# Mutating a nanobody against a Vibrionaceae transcriptional regulator

The target is a transcriptional regulator from Vibrionaceae, or possibly one domain of it.

Target sequence: MHCQKPLYQCFFKAQDRFQDKLTQGGFEPDVIQDYIHSTMNLSSFYEPGAMHENTLLCELFLRRLYFDMLDAIQDPVRSRIFRRVCLDSIHTPLLCLKRFYYHWDDGDIRFLQLQQQLQRIQAPLD

Starting nanobody, numbered sequentially rather than by an antibody scheme: QVQLVESGGGLVQAGGSLRLSCAASGSIRMIIDMGWYRQAPGKQRELVATIDSFGDTNYADSVKGRFTISRDNAKNTVYLQMNSLKPEDTAVYYCRHETVSPDGPFDYWGQGTQVTVSS

The predicted pose of the binder on its target:
Amino acid sequence: MHCQKPLYQCFFKAQDRFQDKLTQGGFEPDVIQDYIHSTMNLSSFYEPGAMHENTLLCELFLRRLYFDMLDAIQDPVRSRIFRRVCLDSIHTPLLCLKRFYYHWDDGDIRFLQLQQQLQRIQAPLD
Amino acid sequence: QVQLVESGGGLVQAGGSLRLSCAASGSIRMIIDMGWYRQAPGKQRELVATIDSFGDTNYADSVKGRFTISRDNAKNTVYLQMNSLKPEDTAVYYCRHETVSPDGPFDYWGQGTQVTVSS
């Protein structure tokens, strides 16, 4: 049985590293992977069917990761390399959210909205 | 570490309206849920309304259609619009924030604000 305290500590440590725009170089490849992996570990503790199921928390953590990465892709303060790696990696949380939402009758609509938000920032137009 | 400050209570005539606010101060990492509870003298504290991080609301039957909960995520503030007030709504109203920190989930409560509805 996993203790949830280390899961939260890892998640917030990784989130803090991800959100620190002032780190020199602005590009540490493990920062993005650590945030993704810590989020997957924490959210899976609460996922549908788990011993400690809490679908509200599972959704909360997965969405926080997705929108943090989506914001980072669009943030001109971030280095171009950091933004590129976020763009290349954002499919991972998006697929986790797809798997989560397809437990619900309206899940395909909720997932489509997330996918469209990513498509809008990839388009060359406004 | 987090403090909740309610405002907007007071004395009002039956049929009137009040708007309660609850602002969180301190370091908040993530909010799960916000809500309002009330306690009349000699009675147990009861749920009035909740709103989660996605905007989904829940209301006690006694207030449905009269009270509206809302939130401002940028300010970590929850509001309770109370319309068509009745003397039985007289109570101390408490706000509650369910939050997440590196040590896990925590509940925070305000000190309460008095609402008095005169006939």
């Amino acid at each position: 049985m996993h203790c949830q305290k280390p899961l939260y500590q890892c998640f917030f440590k990784a989130q803090d590293r991800f959100q620190d725009k002032l780190t020199q170089g602005g590009f540490e490849p493990d920062v993005i992977q650590d945030y993704i992996h810590s989020t997957m570990n924490l959210s899976s503790f609460y996922e549908p069917g788990a011993m400690h199921e809490n679908t509200l928390l599972c959704e909360l953590f997965l969405r926080r990761l997705y929108f943090d990465m989506l914001d980072a892709i669009q943030d001109p303060v971030r280095s171009r390399i950091f933004r590129r790696v976020c763009l290349d990696s954002i499919h991972t949380p998006l697929l986790c959210l797809k798997r989560f939402y397809y437990h619900w009758d309206d899940g395909d609509i909720r997932f489509l909205q997330l996918q469209q938000q990513l498509q809008r920032i990839q388009a060359p137009l406004d | 570490q987090v403090q909740l400050v309610e405002s907007g209570g007071g004395l009002v005539q039956a049929g009137g309206s009040l708007r309660l606010s609850c602002a969180a101060s301190g370091s908040i990492r993530m909010i799960i849920d916000m809500g309002w509870y009330r306690q009349a003298p000699g009675k147990q504290r009861e749920l009035v309304a909740t709103i989660d991080s996605f905007g989904d609301t829940n209301y006690a039957d006694s207030v449905k259609g009269r009270f509206t909960i809302s939130r401002d995520n940028a300010k970590n503030t929850v509001y309770l619009q109370m319309n068509s007030l009745k003397p039985e709504d007289t109570a101390v109203y408490y706000c509650r924030h369910e939050t997440v920190s590196p040590d896990g989930p925590f509940d925070y409560w305000g000190q309460g604000t008095q609402v008095t509805v005169s006939s």

Every structure and outcome here comes from computation, and none reflects a measurement of binding.

1. The binder's Ser53, in CDR2, just grazes the target's Leu60. What comes of mutating serine 53 to isoleucine? The candidate ranks worse, so the starting design remains the parent sequence. The model cannot place this variant reliably, which leaves no new contacts to read. A larger, branched side chain may be hard to fit here.

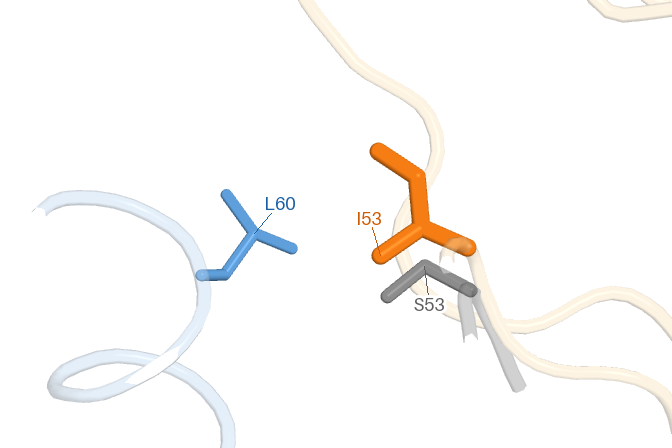
Serine 53 to isoleucine, with the old side chain in gray, the new one in orange and the target's Leu60 in blue. Dashes in these pictures mark polar contacts in a single prediction; the text counts only contacts that most of the models share.

2. In CDR3, Ser101 brushes the target's Tyr8 and Phe12. How does serine 101 to aspartate fare? It ranks about the same and is not kept. Aspartate makes the same faint contacts, while the binder's neighboring Pro102 stops resting against Phe12. This suggests that the proline's contact contributes little.

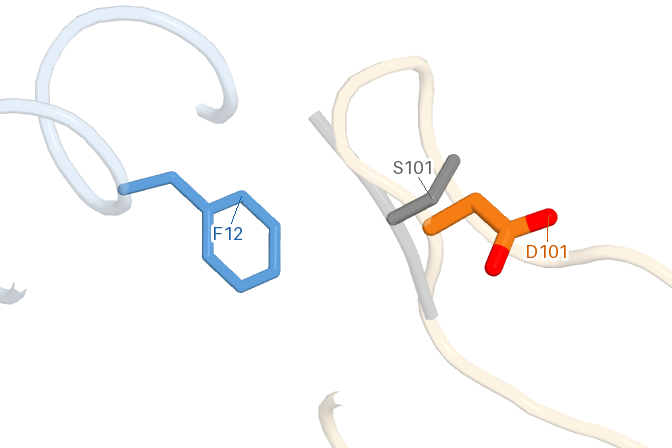
Serine 101 to aspartate, beside the target's Phe12.

3. In the parent sequence, Pro102 of CDR3 lies against the target's Phe12. What does proline 102 to aspartate do? By the model, this candidate is more likely to bind, and it becomes the parent sequence. Asp102 only skims the target's Tyr8, Gln9 and Phe12, but the binder's Asp103 now meets the target's Lys5. Proline restricts the backbone, so replacing it may let the loop settle more favorably along this helix.

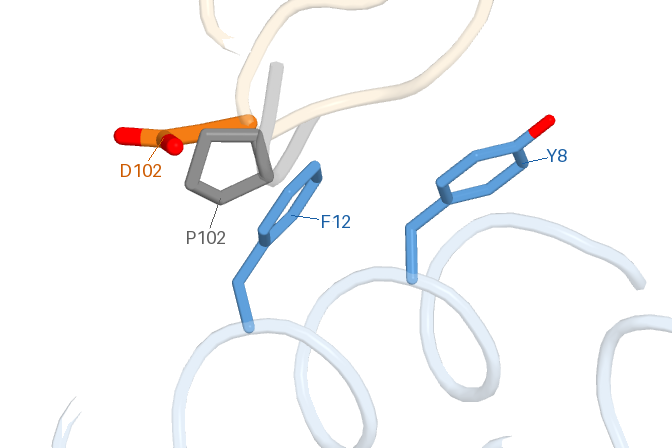
Proline 102 to aspartate, with the target's Tyr8 and Phe12.

4. The binder's new Asp102 sits at the fringe of the target's Tyr8, Gln9 and Phe12. What if its charge is removed by mutating aspartate 102 to asparagine? The ranking hardly moves, and Asp102 stays. Asparagine keeps the same light contacts, so the earlier gain probably owes more to losing proline than to adding a negative charge.

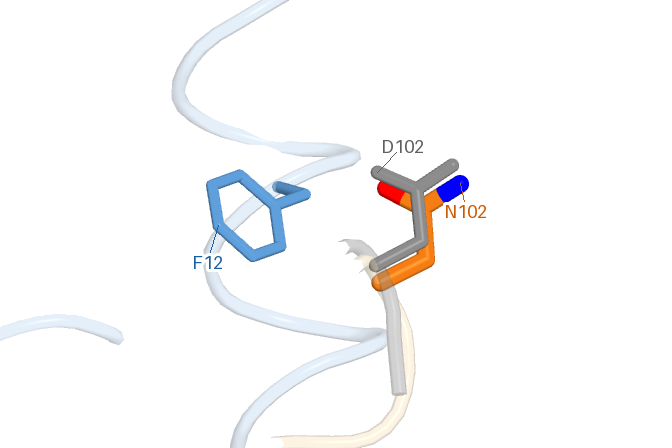
Aspartate 102 to asparagine, near the target's Phe12.

5. Asp103 in CDR3 leans on the target's Lys5. How does aspartate 103 to glutamate compare? It ranks about level with the parent sequence and is set aside. The longer side chain keeps the contact and adds a salt bridge to Lys5. The cost of shedding water and ordering flexible side chains may cancel what the ion pair offers.

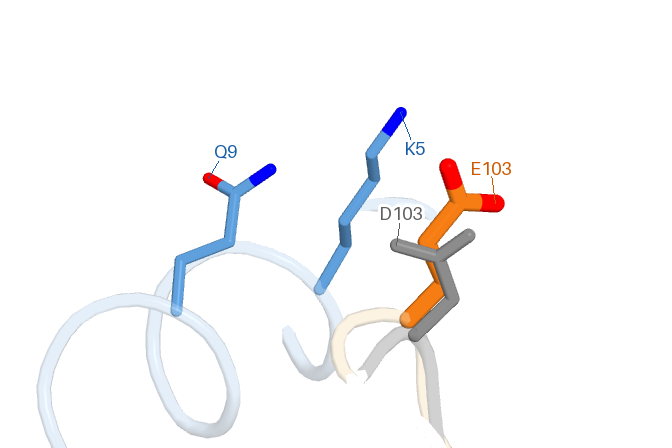
Aspartate 103 to glutamate, with the target's Lys5 and Gln9.

6. Asp52 in CDR2 sits against the target's Leu56. What follows from mutating aspartate 52 to tyrosine? The candidate ranks better, and Tyr52 is carried forward. Its partner is still Leu56, so the likely difference is chemical: an aromatic ring suits a leucine's nonpolar surface better than a carboxylate, which prefers water.

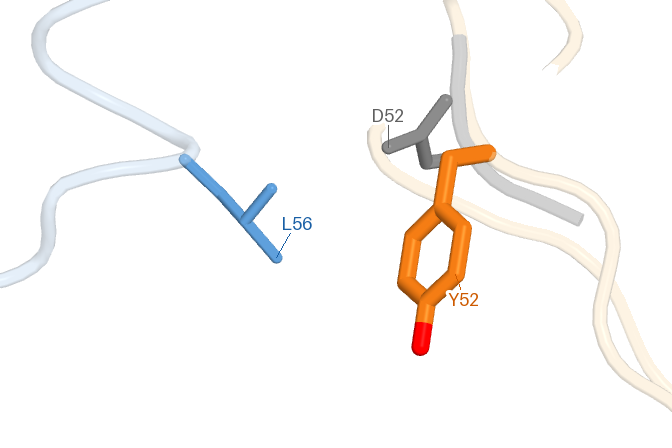
Aspartate 52 to tyrosine, beside the target's Leu56.

7. Arg29 in CDR1 lies along the target's Phe12 and forms a salt bridge with its Asp16. What is the effect of arginine 29 to glutamate? The model makes this candidate far less likely to bind, and Arg29 is retained. No dependable arrangement of the complex emerges. Reversing the charge presumably removes the salt bridge and sets one acidic group against another.

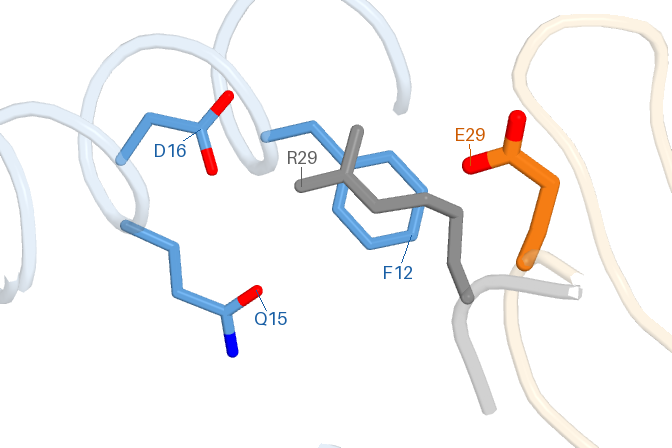
Arginine 29 to glutamate, overlaid on the parent's pose, with the target's Phe12, Gln15 and Asp16.

8. Gly104 in CDR3 has only glancing contact with the target's Gln4 and Tyr8. Where does glycine 104 to aspartate rank? It ranks far worse, leaving the parent sequence unchanged. The binder's placement is too uncertain for contacts to explain why. The loop may need a backbone shape that glycine adopts easily, or there may be no room for a side chain.

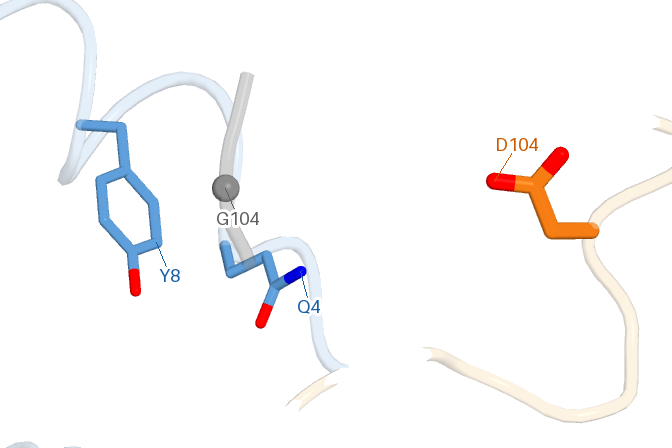
Glycine 104 to aspartate, overlaid on the parent's pose, with the target's Gln4 and Tyr8.

9. The binder's Arg29 still contacts the target's Phe12 and pairs with its Asp16. What happens with arginine 29 to valine? This candidate ranks far worse and is dropped. The binder docks differently, with Val29 against the target's Leu94 and a backbone hydrogen bond to its Gln115. Since an acidic and a nonpolar replacement both fare badly, arginine's reach and positive charge probably help hold the original pose.

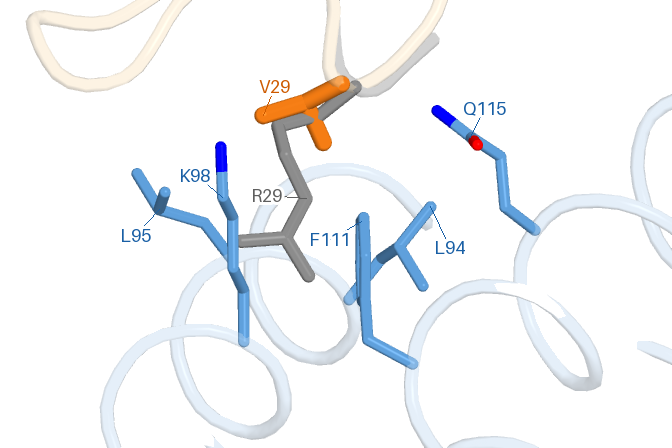
Arginine 29 to valine, with the parent binder overlaid on the candidate's pose near the target's Leu94, Leu95, Lys98, Phe111 and Gln115.

10. Pro105 in CDR3 nestles against the target's Tyr8 and Leu57. How does proline 105 to alanine turn out? Binding is less likely, by the model, so the proline stays. Alanine still reaches Leu57 but loses the close fit with Tyr8. The proline ring probably supplies useful surface against the tyrosine and may also steady this part of the loop.

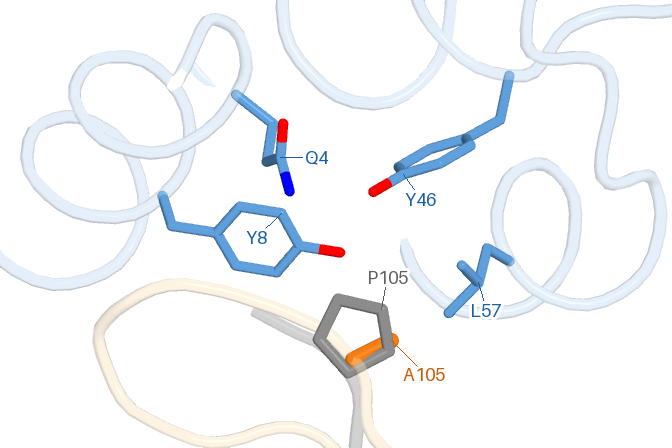
Proline 105 to alanine, with the target's Gln4, Tyr8, Tyr46 and Leu57.

11. Ile32 in CDR1 presses on the target's Leu56 and Leu57. What does isoleucine 32 to phenylalanine bring? The candidate ranks worse and is not adopted. The ring keeps Leu57 but trades Leu56 for the target's Leu60. Both side chains are hydrophobic, so the loss more likely reflects size or shape.

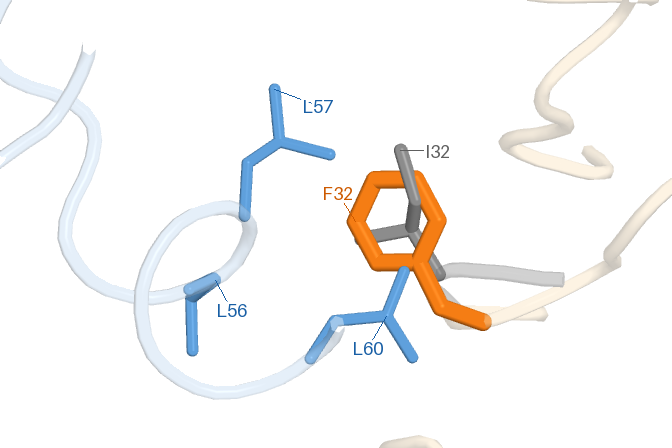
Isoleucine 32 to phenylalanine, among the target's Leu56, Leu57 and Leu60.

12. Asp33 in CDR1 only just reaches the target's Leu56. What results from aspartate 33 to alanine? It ranks better, and the mutation joins the parent sequence. Ala33 has no consistent contact with the target, so contacts do not explain the gain. One possibility is that it spares the binder from holding a charge beside a hydrophobic patch.

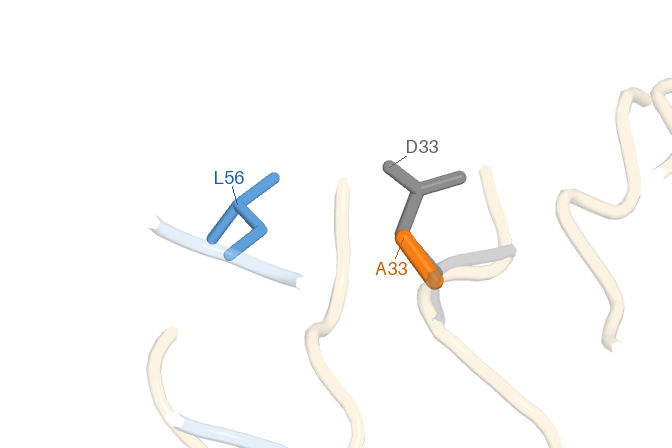
Aspartate 33 to alanine, with the target's Leu56.

13. The binder's Ile32 continues to rest on the target's Leu56 and Leu57. How does isoleucine 32 to valine fare? The ranking is essentially unchanged, and Ile32 remains. Valine holds both leucines, although the binder's Asp103 loses its contact with the target's Lys5. Set beside the phenylalanine result, this suggests that a compact, branched side chain suits position 32.

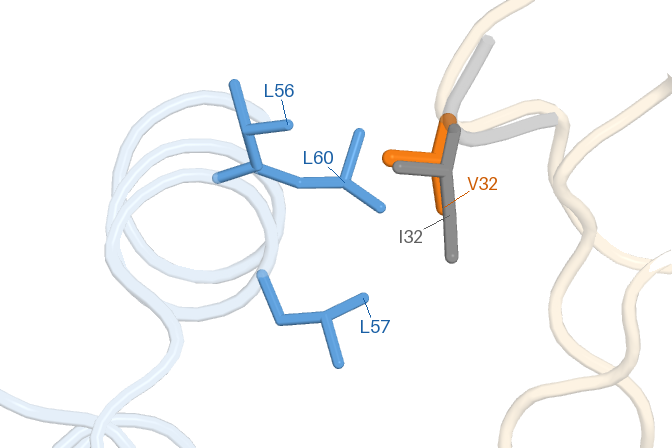
Isoleucine 32 to valine, with the target's Leu56, Leu57 and Leu60.

14. Met30 in CDR1 sits among the target's Phe11, Phe12, Leu60, Phe61 and Arg64. What comes of methionine 30 to isoleucine? The candidate is far less likely to bind, by the model, and Met30 is kept. Isoleucine loses Phe11 while retaining the other partners. Elsewhere, the binder's Ile32 gains the target's Leu60, and its Pro105 parts from the target's Leu57. Methionine's long, flexible chain probably reaches into a pocket that a shorter, branched one fills poorly.

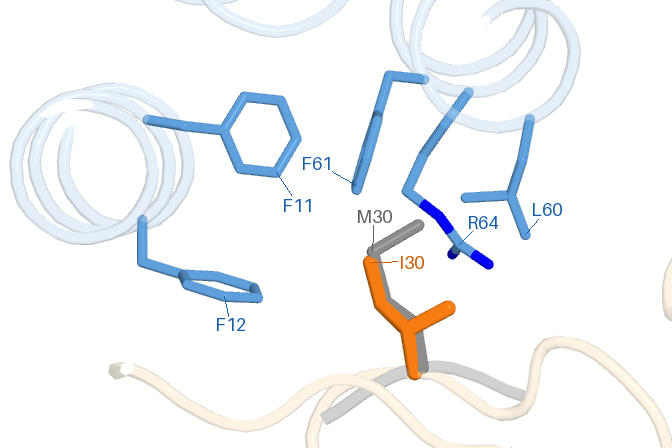
Methionine 30 to isoleucine, with the target's Phe11, Phe12, Leu60, Phe61 and Arg64.

15. Thr57 in the binder's CDR2 makes no lasting contact with the target. What does threonine 57 to isoleucine do? The candidate ranks about the same, and the parent sequence stands. Ile57 does not engage the target either, which likely explains the indifference.

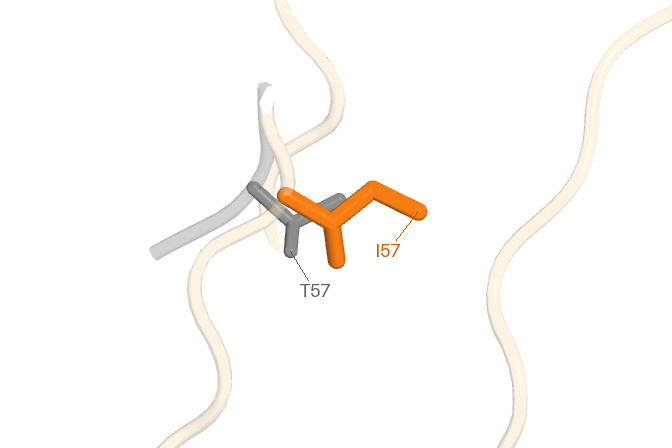
Threonine 57 to isoleucine, with no target residue near enough to be drawn.

The best design overall is candidate 12, which combines proline 102 to aspartate, aspartate 52 to tyrosine and aspartate 33 to alanine. It ranks far better than the starting nanobody, and its predicted interface is moderately confident.

Final sequence: QVQLVESGGGLVQAGGSLRLSCAASGSIRMIIAMGWYRQAPGKQRELVATIYSFGDTNYADSVKGRFTISRDNAKNTVYLQMNSLKPEDTAVYYCRHETVSDDGPFDYWGQGTQVTVSS

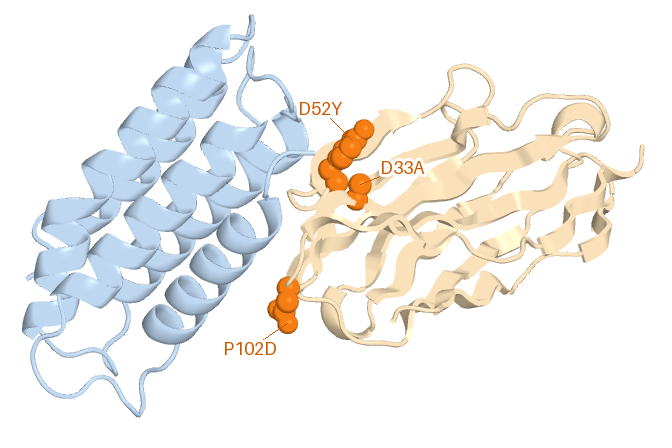
The whole final complex, with the target in pale blue, the binder in pale orange and the mutated side chains Ala33, Tyr52 and Asp102 as orange spheres.

Against this target, the predictions favor a binder that covers the helical, largely hydrophobic surface formed by Tyr8, Phe11, Phe12, Leu56, Leu57, Leu60 and Phe61. In CDR1, they favor a long, positive Arg29 paired with the target's Asp16, an unbranched Met30 among the phenylalanines, and isoleucine or valine at position 32. Near the target's Leu56, they prefer tyrosine at binder position 52 and alanine at 33 to aspartates. The binder's Phe54 meets the target's Glu59, Leu60 and Arg63, and its Val100 meets the target's Tyr8, Phe12 and Phe61, though no candidate tests either position.

In CDR3, the predictions favor keeping Gly104 and Pro105, with aspartate or asparagine in place of proline at 102, and they accept either acidic residue at 103. The changes to avoid, by the model, are glutamate or valine at binder position 29, isoleucine at 30 and aspartate at 104, followed by phenylalanine at 32, isoleucine at 53 and alanine at 105.